Engineer: The target is a DUF814 domain-containing protein from a Lentisphaerota bacterium, with the sequence: MKPNPITVTFWKYDLGDGWEAWAGKTEVDNDLVSFRLAHPEDFWFHINGLPGSHVILKFTGDTEDKPEPTRQLKDAAAIAAYHSKARNAGNVAVTCTKAKFVSKPKGAKPGSVQVRQTNNLKAKPAIPKPPTDAKIILEYD
The starting binder is a nanobody with the sequence: EVQLVESGGGLVQAGESLRLSCAASGSLSSDARMGWYRQPPGKQREGVAAINGDGIRMYAESVKGRFAISKANAKNTVYLQMNSLRPEDTAVYYCKVRTGSDPYWGQGTQVTVSS

Predicted complex (target, then binder):
Amino acid sequence: MKPNPITVTFWKYDLGDGWEAWAGKTEVDNDLVSFRLAHPEDFWFHINGLPGSHVILKFTGDTEDKPEPTRQLKDAAAIAAYHSKARNAGNVAVTCTKAKFVSKPKGAKPGSVQVRQTNNLKAKPAIPKPPTDAKIILEYD
Amino acid sequence: EVQLVESGGGLVQAGESLRLSCAASGSLSSDARMGWYRQPPGKQREGVAAINGDGIRMYAESVKGRFAISKANAKNTVYLQMNSLRPEDTAVYYCKVRTGSDPYWGQGTQVTVSS
């Protein structure tokens, strides 16, 4: 018997130069963004030490013109801080890694993960422009 | 390096069907994601459907139930069956393959749906 389709909902930010940030809306959406929608080489962000969205930074542009995502990394960190309990804070620490280094311990609650190979970025909570609401439907074999 | 060859676009009437195919050459990792984006006239490129290495299929809400993605592993080919086409499906459709850190794109194929 096939599982029912699952809808993943997230905020989508066009950060320019072919880069997009995707932020999960709920704890279940966060797991799905991190473990179903993310490609292993996508960047992954989460506010350090507080509840918040999982944010991935994804390149969707042409390979020939792939710029280094220096500004976009800072924007994604600010988005992660914005979609967190630290929304109204000054500069906060945001964890950054690759999606492949994010794992789900057996039995962990929705939204809870382990991370490796991390780097901390300082960011003030902010969004660079209004996001769009996005939905992706997952269908299992 | 991966090269992509798309086919199957064309001009059809609303309600009709088209099937797109995209053959990938070169080495693909076992976790490669293959799929389709489209660019409607005057709009930004948007995701349509994708299939992961583990077989999970992903669809934009606007095409779920009308479009079906599938792949032939032995041929490194992904297909997009587009049923019940609407004028708003008019776009250049791009095959996309992600294997490793960078995406690879096809040249695009025009799909035009007349009312």
């Amino acid at each position: 018997m096939k599982p029912n389709p699952i809808t993943v909902t997230f905020w989508k930010y066009d950060l320019g130069d072919g880069w997009e940030a995707w932020a999960g809306k709920t704890e279940v959406d966060n797991d799905l963004v991190s473990f179903r929608l993310a490609h292993p080489e996508d960047f992954w962000f989460h506010i350090n030490g507080l509840p918040g969205s999982h944010v991935i930074l994804k390149f969707t542009g042409d390979t020939e013109d792939k710029p280094e995502p220096t500004r976009q990394l800072k924007d994604a960190a600010a988005i992660a801080a914005y979609h967190s309990k630290a929304r109204n804070a000054g500069n906060v620490a945001v964890t950054c890694t690759k999606a492949k280094f994010v794992s789900k311990p057996k039995g962990a609650k929705p939204g809870s993960v382990q991370v490796r190979q991390t780097n901390n970025l300082k960011a003030k909570p902010a969004i660079p422009k209004p996001p769009t609401d996005a939905k992706i439907i997952l269908e299992y074999d | 390096e991966v090269q992509l060859v798309e086919s199957g676009g064309g001009l059809v009437q609303a309600g009709e069907s088209l099937r797109l195919s995209c053959a990938a050459s070169g080495s693909l990792s076992s976790d490669a994601r293959m799929g389709w984006y489209r660019q409607p006239p005057g709009k930004q490129r948007e995701g349509v459907a994708a299939i992961n290495g583990d077989g999970i299929r992903m669809y934009a809400e606007s095409v779920k139930g009308r479009f079906a993605i599938s792949k032939a592993n032995a041929k490194n080919t992904v297909y997009l069956q587009m049923n019940s086409l609407r004028p708003e499906d008019t776009a250049v459709y791009y095959c996309k393959v992600r294997t490793g850190s960078d995406p690879y794109w096809g040249q695009g194929t025009q799909v035009t749906v007349s009312s």
Everything said here about binding, structures and outcomes alike, is computed, and none of it has been measured.

Engineer: Counting residues sequentially along each chain, trial 1 is D102R, in the binder's CDR3. How does it compare with the starting design?

Analyst: It is superior by the score, so D102R enters the reference. D102 packs on the target's T63 and forms a salt bridge with its K66; R102 pairs with the target's E64 instead. Binder W105 also gains packing on target D62. A likely reason is charge: this target loop holds D62, E64 and D65 around that one lysine, so a positive side chain should suit it.

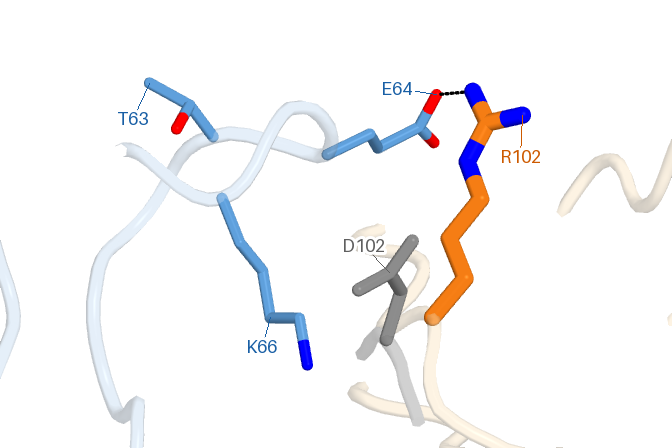
D102R in close-up, with the old side chain gray, the new one orange and the target's T63, E64 and K66 blue. In every panel, a dashed line is a polar contact in that particular model; only those that persist from model to model count as bonds in the text.

Engineer: Trial 2 is R33W, in CDR1. What happens?

Analyst: The mutation is far inferior by the score, and the reference stays as it was. The R33 side chain hydrogen-bonds to the backbone of the target's L37 and A38, where a helix runs into a loop, although it also sits near the like charge of K58. W33 has no position the model is sure of. Presumably the lost hydrogen bonds go unreplaced.

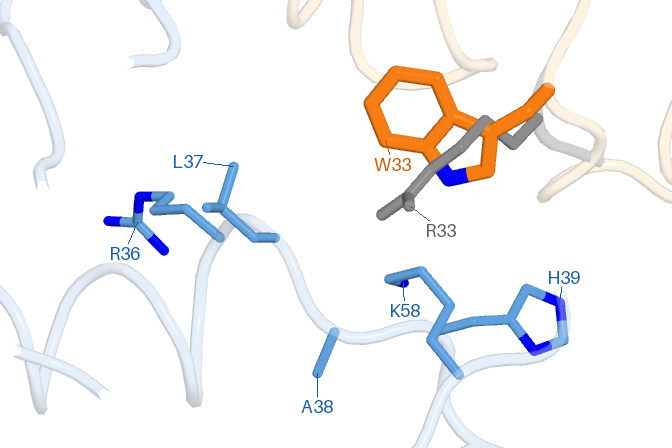
R33W in close-up, with the target's R36, L37, A38, H39 and K58.

Engineer: Trial 3 joins two mutations, M58Y/Y104K, one in CDR2 and one in CDR3. Do they help?

Analyst: No, the pair is inferior by the score and is dropped. Locally it looks good: Y58 keeps M58's packing on the target's I136 and L138, adds R36 and L37, and hydrogen-bonds to the backbone of R36, while K104 forms a salt bridge with E64. Elsewhere, binder R33 loses its hydrogen bond to A38, and binder R98 its salt bridge with D42. Those losses may outweigh the gains, but the trial can't say which mutation is responsible.

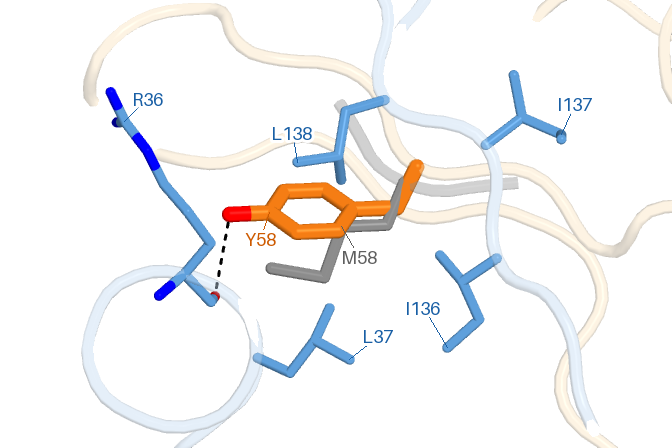
M58Y in close-up, with the target's R36, L37, I136, I137 and L138.

Engineer: Trial 4 is Y59F, also in CDR2. Where does it land?

Analyst: It is level with the reference by the score and isn't carried forward. Both side chains pack on the target's E139, and both residues pair backbone to backbone with I137 on the same strand. The two differ only by a hydroxyl, which seems to contribute little here.

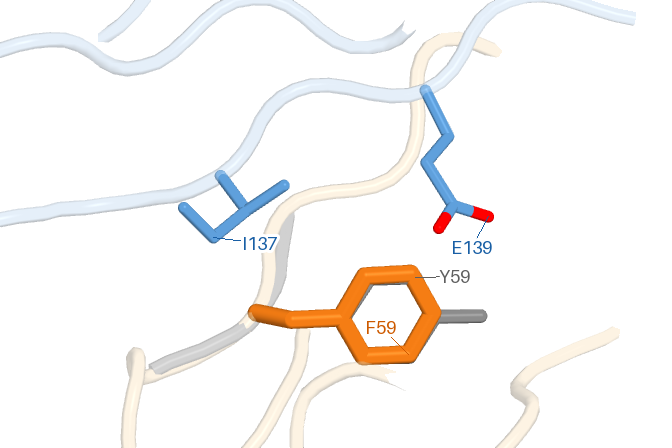
Y59F in close-up, with the target's I137 and E139.

Engineer: Trial 5 is R57N, two positions earlier in CDR2. What does the score say?

Analyst: By the score, N57 is inferior, so R57 stays. R57 pairs backbone to backbone with the target's E139 and forms salt bridges with E139 and D141. The model can't place N57 reliably, and all of those contacts go. Losing the backbone pairing along with the charge probably hurts.

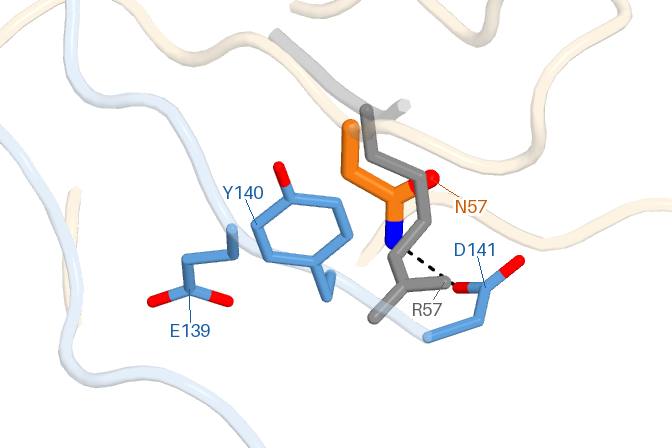
R57N in close-up, with the target's E139, Y140 and D141.

Engineer: Trial 6 is P103I, in CDR3. Better or worse?

Analyst: Superior by the score, and P103I joins D102R in the reference. The contacts don't explain it. P103 packs on the target's F59, whereas I103 packs on K66. Meanwhile binder S101 loses a backbone hydrogen bond to K66, and binder W105 loses its contacts with G61.

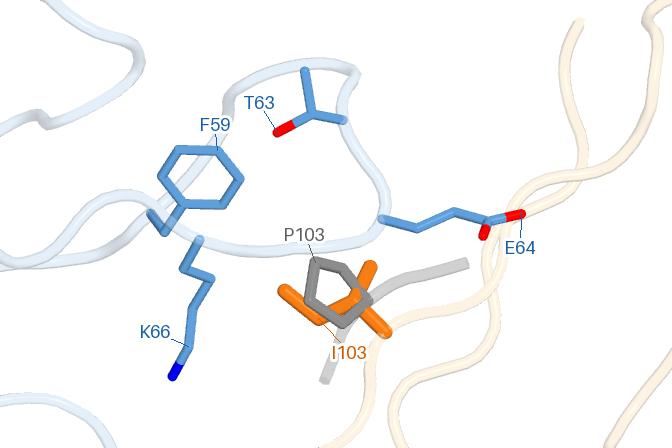
P103I in close-up, with the target's F59, T63, E64 and K66.

Engineer: Trial 7 is R98H, at the start of CDR3. How does that compare?

Analyst: Histidine is superior by the score and is carried forward. Both residues hydrogen-bond to the target's H39 and pack on it. R98 also has a salt bridge with D42, but it lies close to two like charges, K58 and K66. Relief from that repulsion may be worth more than the lost salt bridge.

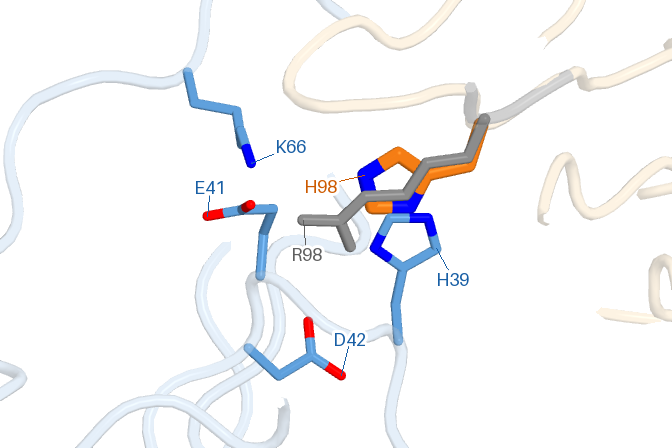
R98H in close-up, with the target's H39, E41, D42 and K66.

Engineer: Trial 8 returns to CDR2 with R57P/Y59A. What is the result?

Analyst: The pair is far inferior by the score, and the reference keeps R57 and Y59. Neither new residue has a dependable placement, so the backbone pairing with the target's E139 and I137 is lost, as are R57's salt bridges and Y59's packing. Proline generally fits poorly into paired strands and alanine offers little surface, but the two effects can't be separated.

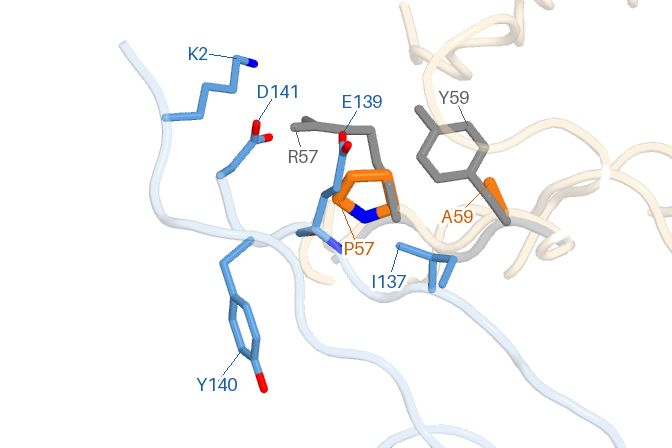
R57P/Y59A in close-up, laid onto the earlier design's pose, with the target's K2, I137, E139, Y140 and D141.

Engineer: Trial 9 is Y59Q alone. Does glutamine serve there?

Analyst: It is far inferior by the score, and Y59 remains. Q59 keeps the backbone pairing with the target's I137, packs on that residue, and hydrogen-bonds to E139. What it lacks is the aromatic ring that packs on E139, and that is the likely cost.

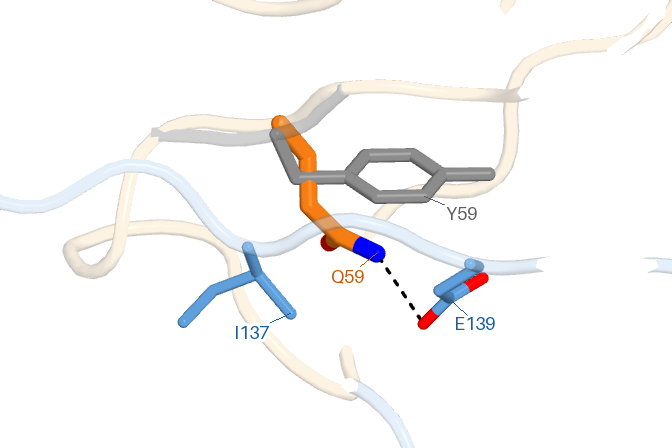
Y59Q in close-up, with the target's I137 and E139.

Engineer: Trial 10 is D31G/G55Y, spanning CDR1 and CDR2. What do these do?

Analyst: Together they are inferior by the score and are left out. D31 makes only slight contact with the target's P40, and G31 makes none that lasts. Y55 gains a backbone pairing with D141. However, binder M58 loses packing on L37 and I136, and R57 loses packing on E139. The displaced M58 may matter most, though neither mutation can be singled out.

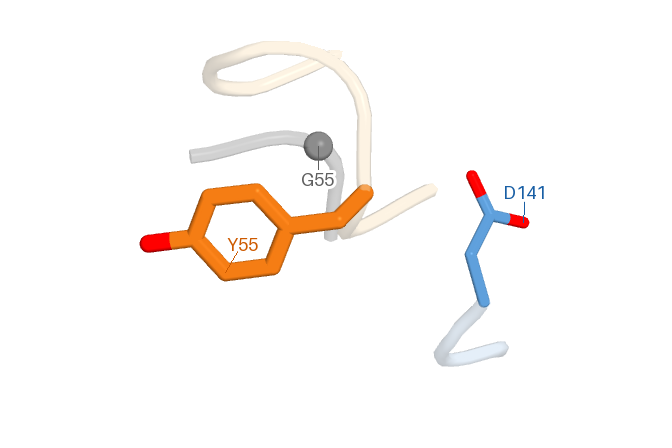
G55Y in close-up, with the target's D141.

Engineer: Trial 11 is R33K, back in CDR1. Is lysine a fair substitute?

Analyst: Far inferior, by the score, so R33 stays. In this reference, R33's side chain hydrogen-bonds to the backbone of the target's R36, L37 and A38. K33 makes none of those bonds and keeps only the unfavorable closeness to K58. Positive charge alone, it seems, isn't what counts here.

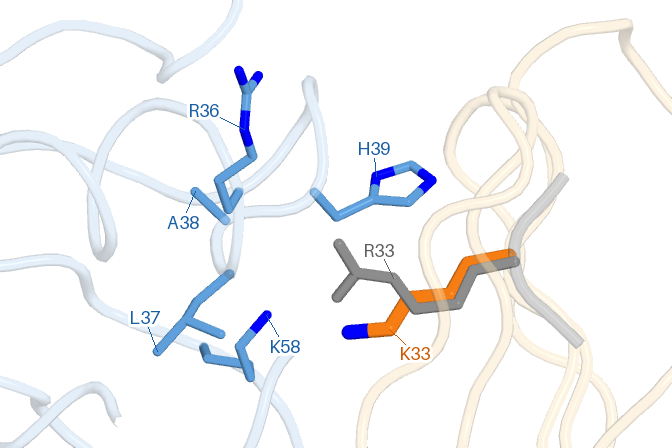
R33K in close-up, with the target's R36, L37, A38, H39 and K58.

Engineer: Trial 12 is Y59V/H98T. How does it fare?

Analyst: This pair is inferior by the score, and neither mutation is kept. V59 retains the pairing with the target's I137 and the packing on E139. T98 still packs on H39 but loses the hydrogen bond to it. That loss, or valine's smaller nonaromatic side chain, could be to blame; the trial doesn't tell them apart.

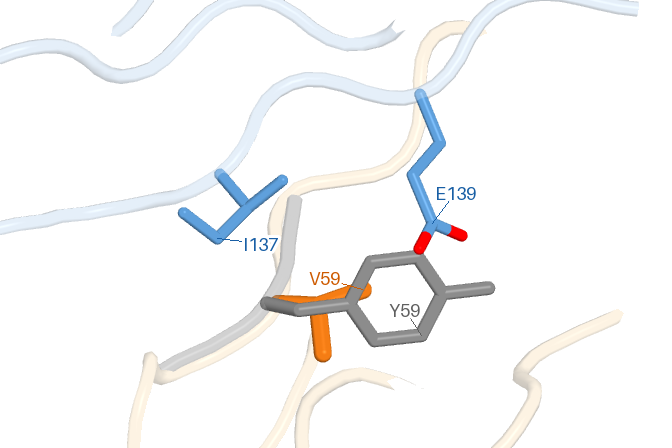
Y59V in close-up, with the target's I137 and E139.

Engineer: Trial 13 is Y59S/R102S. And this one?

Analyst: Also inferior by the score, so the reference is unchanged. S59 keeps the backbone pairing with the target's I137 but no longer packs on E139. R102, by now only grazing E64 and D65, gives way to a serine with no lasting contact. The lost packing at 59 is the clearer change, yet the blame can't be assigned.

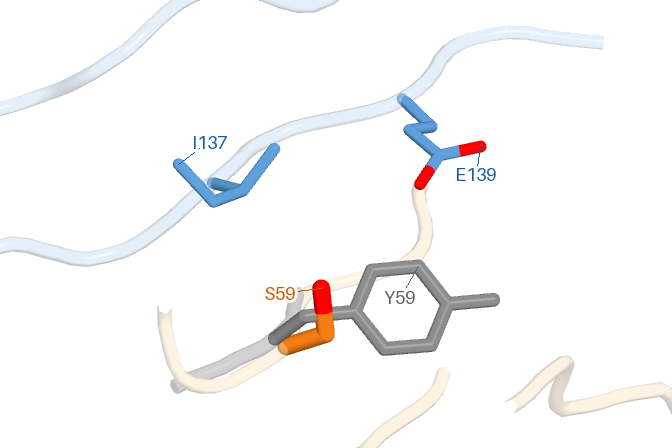
Y59S in close-up, with the target's I137 and E139.

Engineer: Trial 14 is R57K. Does the shorter basic side chain change much?

Analyst: No, it is on a par with the reference by the score, and R57 stays. K57 keeps the backbone pairing with the target's E139 but gives up the salt bridges with E139 and D141, along with a like-charge contact near K2. The salt bridges may therefore matter less than the backbone pairing.

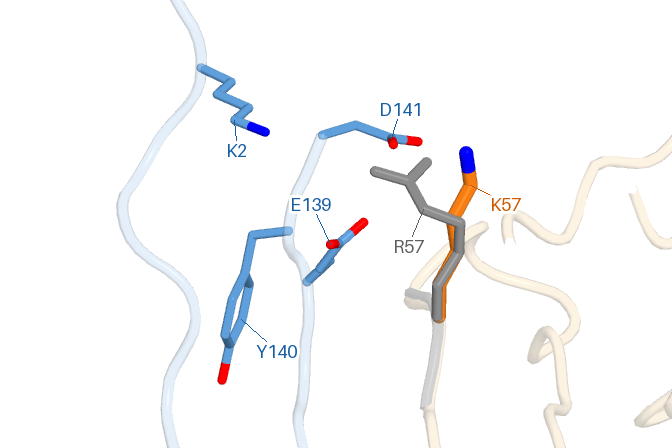
R57K in close-up, with the target's K2, E139, Y140 and D141.

Engineer: Trial 15 is R57N/Y59F, two mutations already seen singly. What about together?

Analyst: The pair is superior by the score, and both enter the reference. N57 now keeps the backbone pairing with the target's E139 and hydrogen-bonds to D141, while F59 repeats Y59's contacts. Binder D54 also gains a salt bridge with R36. The single trials used a reference without P103I and R98H, so the altered background may matter as much as the pairing.

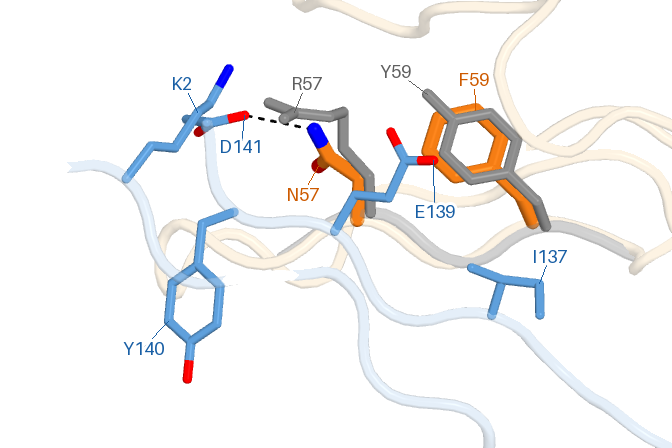
R57N/Y59F in close-up, with the target's K2, I137, E139, Y140 and D141.

Engineer: Trial 16 is R33W/N52T, so tryptophan returns with a CDR2 partner. The outcome?

Analyst: Superior by the score, and both are carried forward. W33 now packs on the target's L37, A38, H39 and P40, while T52 hardly meets R36, to which N52 hydrogen-bonds. D54's salt bridge with R36 goes too. Broad aromatic packing probably compensates, but whether N52T or the changed background lets W33 settle is unresolved.

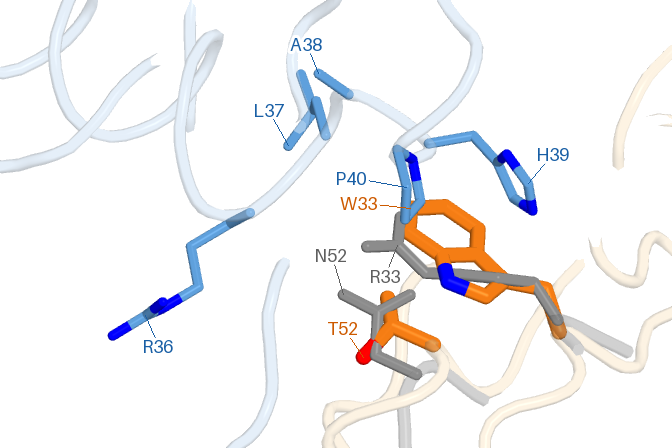
R33W/N52T in close-up, with the target's R36, L37, A38, H39 and P40.

Engineer: Which design is best overall?

Analyst: The one from trial 16, far superior to the start by the score. It carries R33W, N52T, R57N, Y59F, R98H, D102R and P103I.
Its sequence is: EVQLVESGGGLVQAGESLRLSCAASGSLSSDAWMGWYRQPPGKQREGVAAITGDGINMFAESVKGRFAISKANAKNTVYLQMNSLRPEDTAVYYCKVHTGSRIYWGQGTQVTVSS

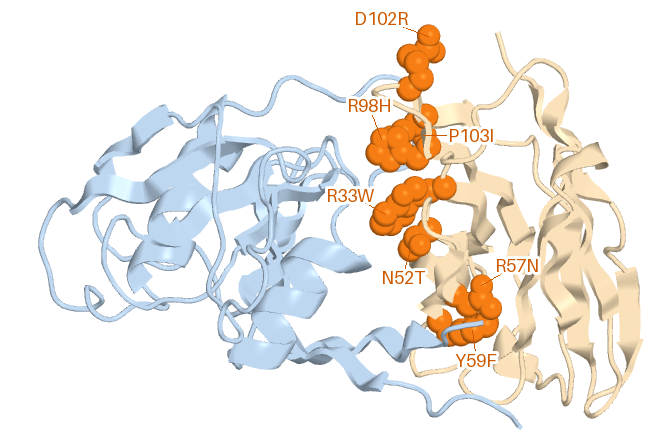
The whole final complex, with the target pale blue, the binder pale orange and the side chains that differ from the start shown as orange spheres.

Engineer: So what does this target want from a binder?

Analyst: The predictions favor a CDR2 strand that pairs with the target's I137 and E139. At 59 they favor an aromatic side chain: phenylalanine matches tyrosine, glutamine is far inferior, and alanine, valine and serine appear only in losing pairs. At 57, keeping the backbone pairing seems to matter more than charge, and proline is best avoided. I56 and M58 supply greasy packing around R36, L37, I136 and L138; I56 is never varied, and M58 only in a pair.

At 33, the choice is between arginine's hydrogen bonds and a well-seated tryptophan over L37 to P40. Lysine offers neither, and tryptophan's success is shown only alongside N52T in the later background. At 98, histidine suits H39 without arginine's crowding of K58 and K66. Near the acidic 62–65 loop, arginine at 102 is favored over aspartate, though its contacts later fade. Isoleucine at 103 is favored over proline for reasons the contacts leave open. In the framework, E61 pairs with K135 and is worth keeping, though no trial tests it.